# Minibinder design against a Paenibacillus DeoR/GlpR regulator

The target was a DeoR/GlpR family DNA-binding transcription regulator from Paenibacillus.

Target sequence: MPLLKEEIRAYKERVTSATKQKMLIAKAASAHIVDGDVCFMDVSTTIQLLCGQLDKNLTVYTHSLDNAEALSAKSEININLLGGKFNHENRFFYDYDTAMQLNDVFFDKAFLGAAAIMEDGVYFANRDDALVKKLVSGRAREVFLLADFKKFNLTSPFKGLNFSEIDILITNQDAPKHSLLMLQDSGVEVIKVLEEE

Starting minibinder: VSELFRNPDSPRAKRVRARFLRLARLVAQDYAKARARGSKATERLFRKFVKFLDMAQRDFGFTDDELAYFRALARSQ

A model of the two together, with the target as the first chain:
Amino acid sequence: MPLLKEEIRAYKERVTSATKQKMLIAKAASAHIVDGDVCFMDVSTTIQLLCGQLDKNLTVYTHSLDNAEALSAKSEININLLGGKFNHENRFFYDYDTAMQLNDVFFDKAFLGAAAIMEDGVYFANRDDALVKKLVSGRAREVFLLADFKKFNLTSPFKGLNFSEIDILITNQDAPKHSLLMLQDSGVEVIKVLEEE
Amino acid sequence: VSELFRNPDSPRAKRVRARFLRLARLVAQDYAKARARGSKATERLFRKFVKFLDMAQRDFGFTDDELAYFRALARSQ
């Protein structure tokens, strides 16, 4: 079905704004990273943007092909790409050996995405990916959830995190106030990024 | 106790233990600060501290004196 010219322009404007919001979220997250940190970087388009902005001496673990590519030109970053069977749809690696590698790692900071943020926790589209978030959250000093407002309006089938497993949410100002209060009542620190006009 | 830690003197086991010790100390201090300030995060940070204590005992074989040290850090402030 063809779209009206005005509808096409409105769609493109929303996509551009969503990309700006993800970049602002990523910028806010990067401000928490210090030299020498050992970080987990989840498969997420927002976290891919975070990986592209890093300029510190870090150790990064990721199961994301796109995160590893974004980091590959940065000689100061020790990249640990967790291998396994590749998921073409979500572009991450996972198998039994992936989970076993995480047993020897403790993280200063874990940066996690979401497929959906629902009333009782954070949900993901793939069961194995949700398991990785659960494992990582138990092995990190600080767990950062990076999500734009749209994640509060979606559903997804596999729960990976309770709100009690999240230390900091970084989101944009359009996130629903009721949902943010629920997270704050669970002890989550909420950081809202502002888009400049 | 996993077979990975049956040889606690191996270079790998020593590195993992050292990293864990550093983070466990920081987690205890995070909780102590939150408790002293009456932060809404206090209950969540207490549960994280307990999880790290459980790992210390179960997975790393911490002695009672080592566990008491972390409990003292958690009460400091």

All structures and outcomes here were computed, with no binding measurements behind them.

## Helix 1 along target F106 and R141

The first design combined V16I, R19M and V27D. Binder V16 had touched target D104 and F106, R19 had rested on F106, and V27 on target R141. The calculation strongly disfavored the combination and gave no reliable pose, leaving the cause unresolved.

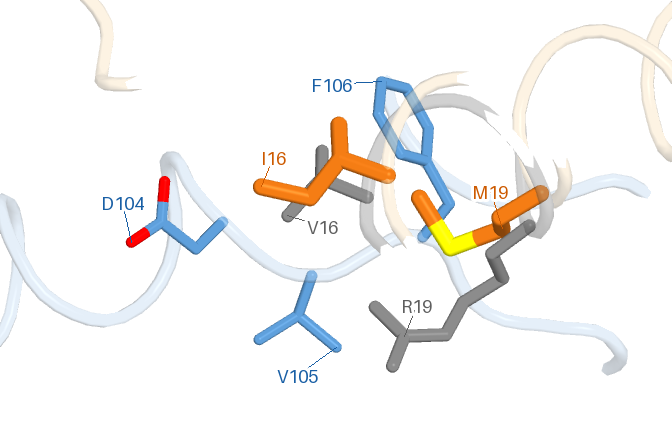
V16I and R19M overlaid on the parent's pose near target D104, V105 and F106, with old side chains gray, new ones orange and target residues blue. Here and below, any dashes link polar atoms that lie close in one sampled model; the discussion ignores those that don't recur across predictions.

L23N replaced a leucine lying against target F106, F107 and D108, and ranked far lower. The asparagine hydrogen-bonded to target D108 and R141 but left F107, and binder R12 lost its salt bridge to target D104. The new polar bonds apparently could not replace hydrophobic packing.

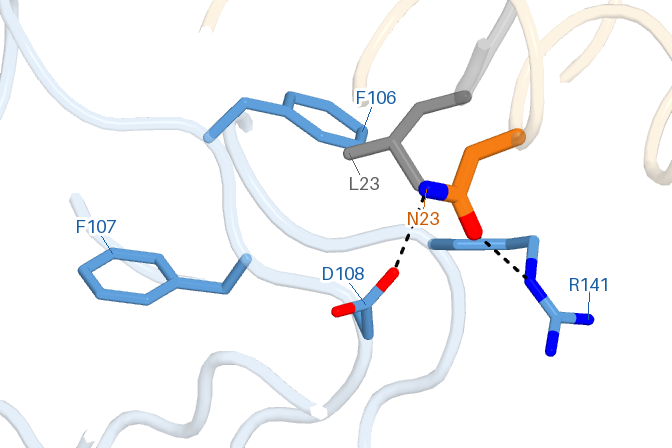
L23N among target F106, F107, D108 and R141.

Next came L21M, L26A and Q57E, where only L26 had steadily touched the target, at R141. The set was predicted to be tolerated but was not kept. Alanine still reached R141, suggesting that position 26 needed little bulk.

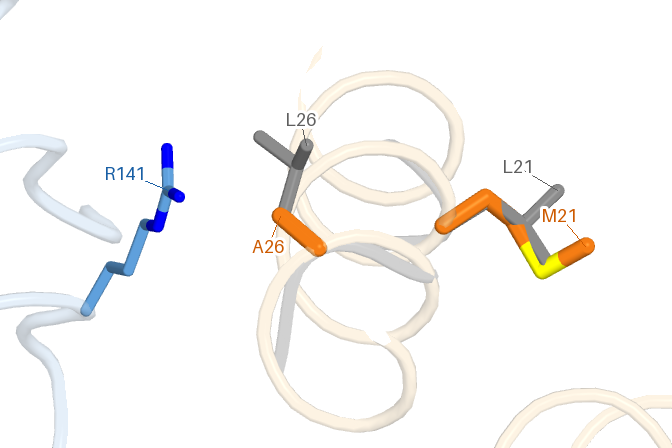
L26A and L21M, with target R141.

D30E lengthened the acid paired with target R141. The modelled interface deteriorated sharply. The salt bridge survived, but binder V27 came off R141 and binder R44 stopped packing against target I166, so the extra methylene may have shifted the fit.

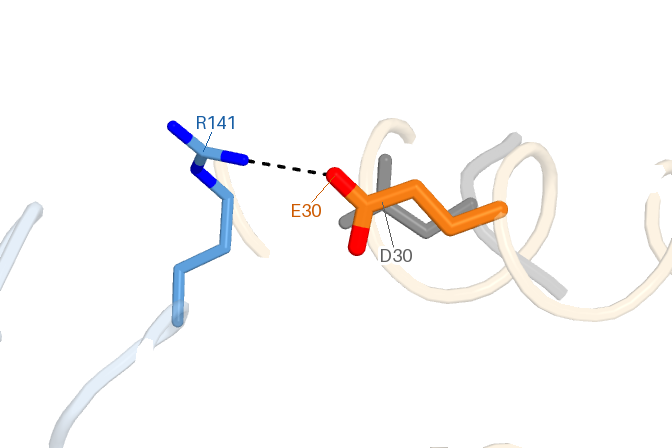
D30E beside target R141.

## Both helices around target F106 and G138

R12K, R19N and F60L, still on the starting sequence, altered a salt bridge to target D104 and side chains resting on target F106. This design ranked higher and became the parent. K12 kept the bridge and added packing against D104, L60 stayed on F106, and N19 hydrogen-bonded to the F106 backbone. That bond plausibly helped, though no mutation was tested alone.

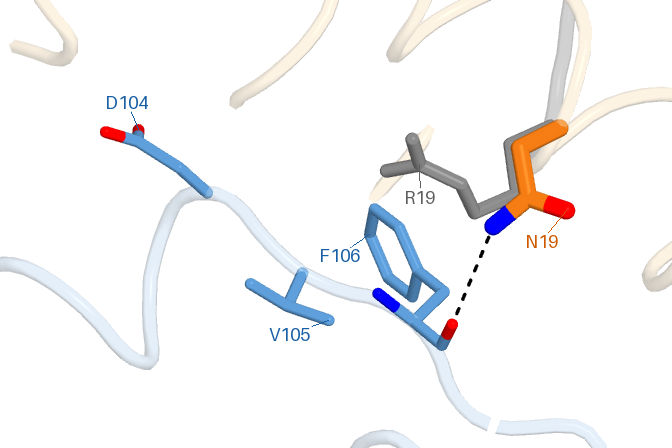
R19N near target D104, V105 and F106.

K12R, L26Q and M55H changed residues touching target D104, R141 and F106, respectively. The ranking hardly moved, and the parent stayed. Q26 hydrogen-bonded to R141, H55 additionally reached target R139 and the G138 backbone, and R12 kept only the salt bridge. Gains and losses may have cancelled.

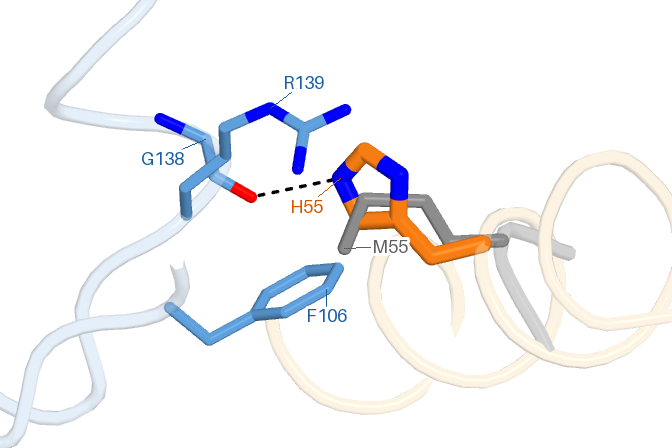
M55H with target F106, G138 and R139.

K51H replaced a lysine that only grazed target G138 and E165. The calculation was indifferent, and the mutation was set aside. Histidine lay against G138 and hydrogen-bonded to its backbone, perhaps just repaying the cost of displacing water.

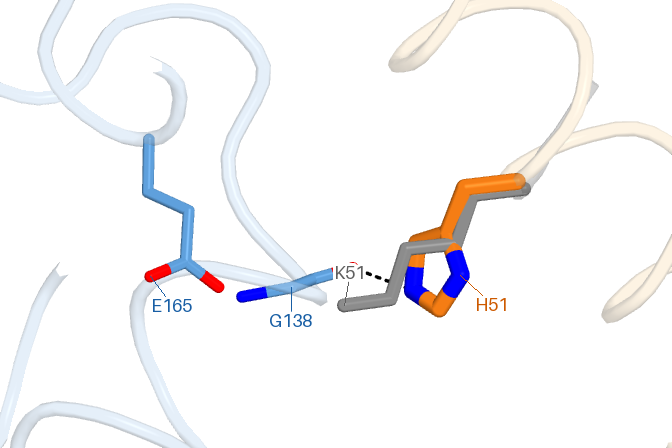
K51H near target G138 and E165.

R22N, R47T and L60M followed. Binder R22 had paired with target D108, R47 had brushed target S164, and L60 had touched target F106. The design was disfavored. M60 held its contact, but N22 and T47 made no steady ones, and binder N19 lost its backbone bond. Losing that bond and the D108 salt bridge was the likely cost.

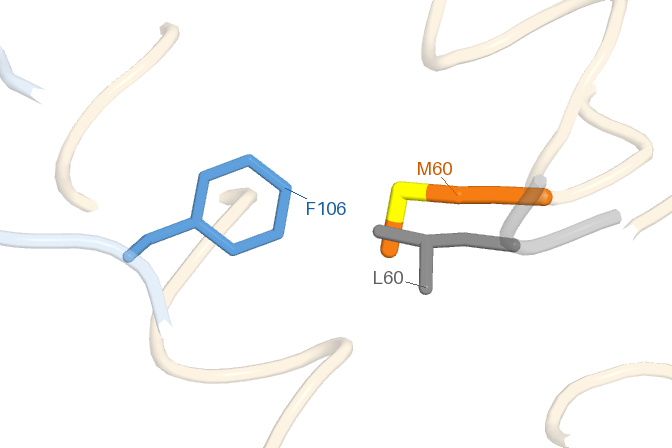
L60M beside target F106.

V16N and F20P changed residues covering target F106 (V16 also met D104), while K48L replaced a lysine bonded to target D167 and the R141 backbone. Together they were predicted to be severely damaging. No dependable pose emerged; a proline-distorted helix, reduced hydrophobic cover and a missing charge were all plausible causes.

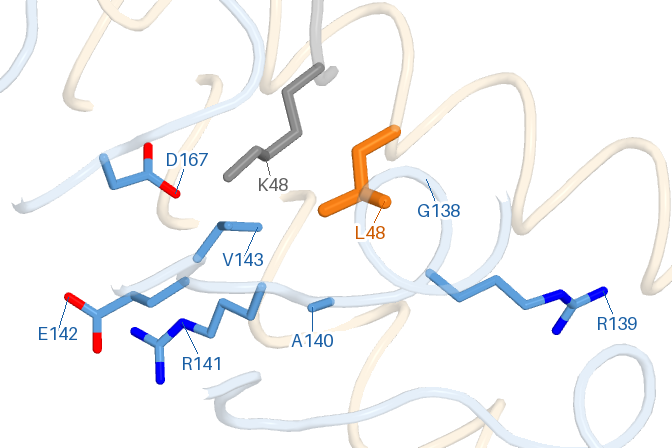
K48L with target G138 through V143 and D167.

## Target G138 to R141 and the flanking acids

F52W enlarged a ring that had only skimmed target G138 through R141. The modelled interface improved, making this design the parent. Tryptophan settled against target F106, R139 and A140, probably filling space that phenylalanine had left open, although binder K48 lost its packing against R141.

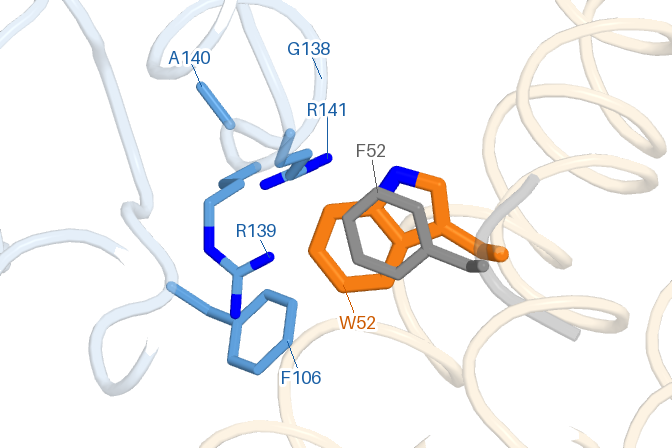
F52W with target F106 and G138 through R141.

L23Q, K40R and K48R altered the leucine on target F106 through D108, a lysine loosely near target D185, and the lysine bonded to target D167 and R141. The design ranked far lower, even though Q23 hydrogen-bonded to D108 and the F106 backbone, R40 paired with D185, and R48 kept the lysine's bonds. As with L23N, contact with target F107 vanished, which suggested a need for leucine's nonpolar surface without clearing the arginines. Binder W52 also left target R139.

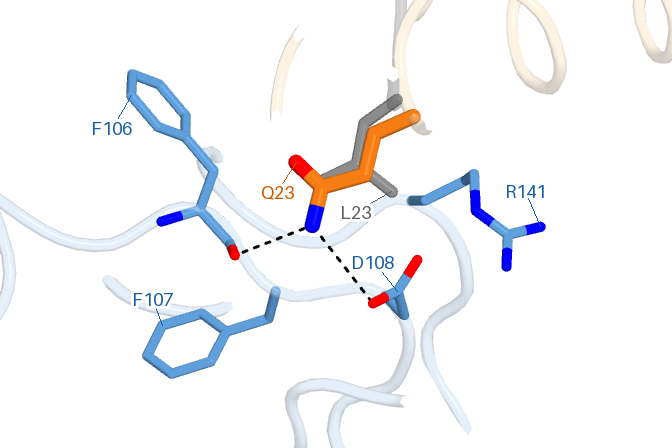
L23Q among target F106, F107, D108 and R141.

L26E and V27Y replaced side chains lying along target R141, and A41L enlarged one at the edge of target G187. The calculation heavily disfavored them and could not place the binder reliably. Crowding was possible, but there were no contacts to confirm it.

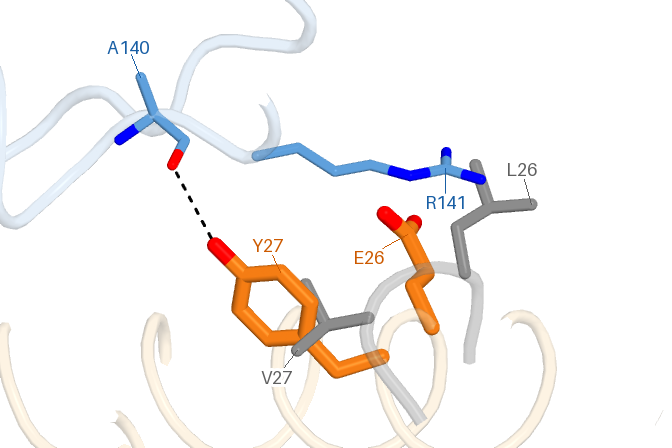
V27Y and L26E near target A140 and R141.

K51H was then tried on the W52 parent, whose lysine scarcely met target G138. It was predicted to be neutral and was not retained. The histidine again bonded to the G138 backbone, and binder A41 gained contact with target G187, apparently to little effect.

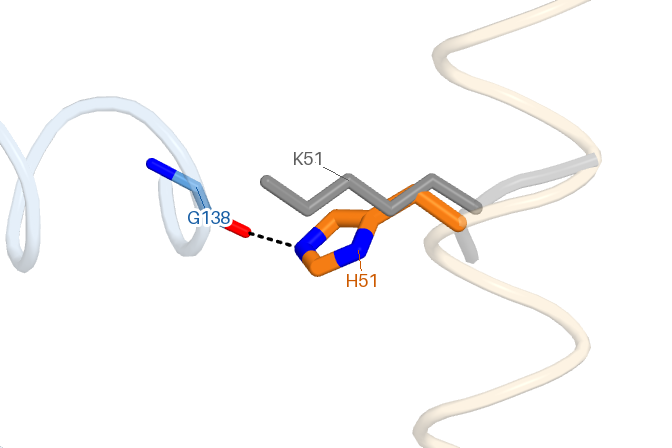
K51H beside target G138.

Another design joined K51H, at that same marginal contact, with L21T and E43P, at positions with no steady target partner. It was favored by the calculation and became the parent. H51 and A41 behaved as in the preceding design, while T21 and P43 stayed off the target, so contacts did not explain the gain. Since histidine alone had been neutral, the other mutations may have acted through the binder's own conformation.

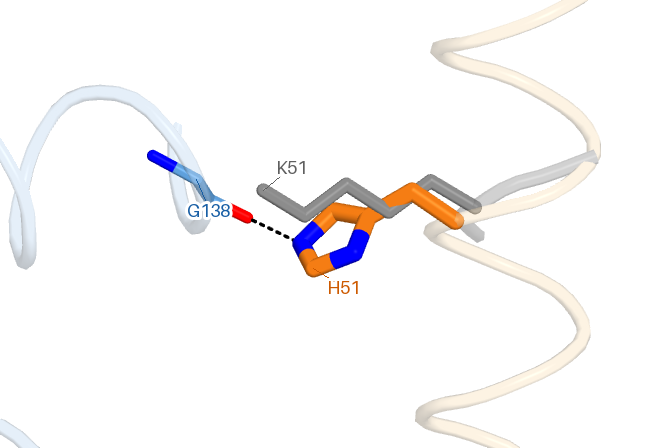
K51H, from the combined design, beside target G138.

F20L, D30Y and R44L replaced a ring on target F106, the acid paired with target R141, and an arginine bonded to target D167 and the I166 and G187 backbones. The ranking fell steeply, and no trustworthy pose remained. Removing charged anchors from both helices was a likely cause, though the smaller residue at 20 could have contributed.

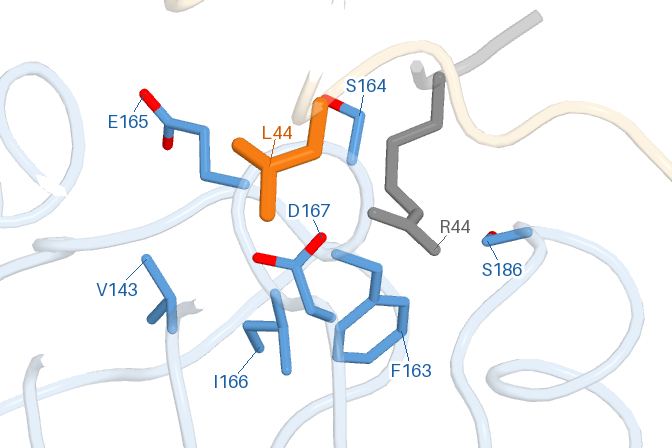
R44L overlaid on the parent's pose near target F163 through D167.

## The whole interface

The best design carried R12K, R19N, L21T, E43P, K51H, F52W and F60L. It ranked far above the start, with a confidently predicted interface.

Final sequence: VSELFRNPDSPKAKRVRANFTRLARLVAQDYAKARARGSKATPRLFRKFVHWLDMAQRDLGFTDDELAYFRALARSQ

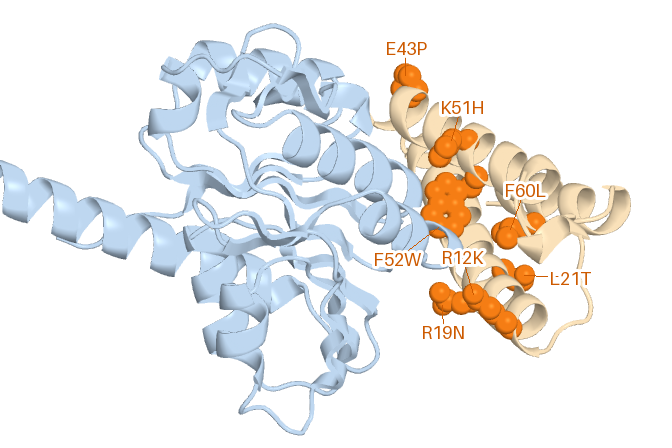
The final complex, with the target pale blue, the binder pale orange and side chains differing from the start as orange spheres.

The predictions favored hydrophobic cover for target F106, supplied by binder V16, F20, L23, W52, M55 and L60. Tryptophan at 52 was the only mutation predicted to be advantageous alone. Around this core, they favored complementary charges: binder K12 with target D104, R22 with D108, K40 with D185, R44 and K48 with D167, and D30 with R141, which binder L26 and V27 also flanked. Binder N19 and H51 added hydrogen bonds to the target backbone, though neither showed an independent benefit.

The clearest things to avoid were a polar amide at binder position 23 and a longer acid at 30. Designs that replaced V16, F20 or V27, or removed the charge at 22, 44 or 48, also ranked lower, always alongside other mutations. Overall, the predictions favored close nonpolar packing and preserved salt-bridge geometry over simply adding hydrogen bonds.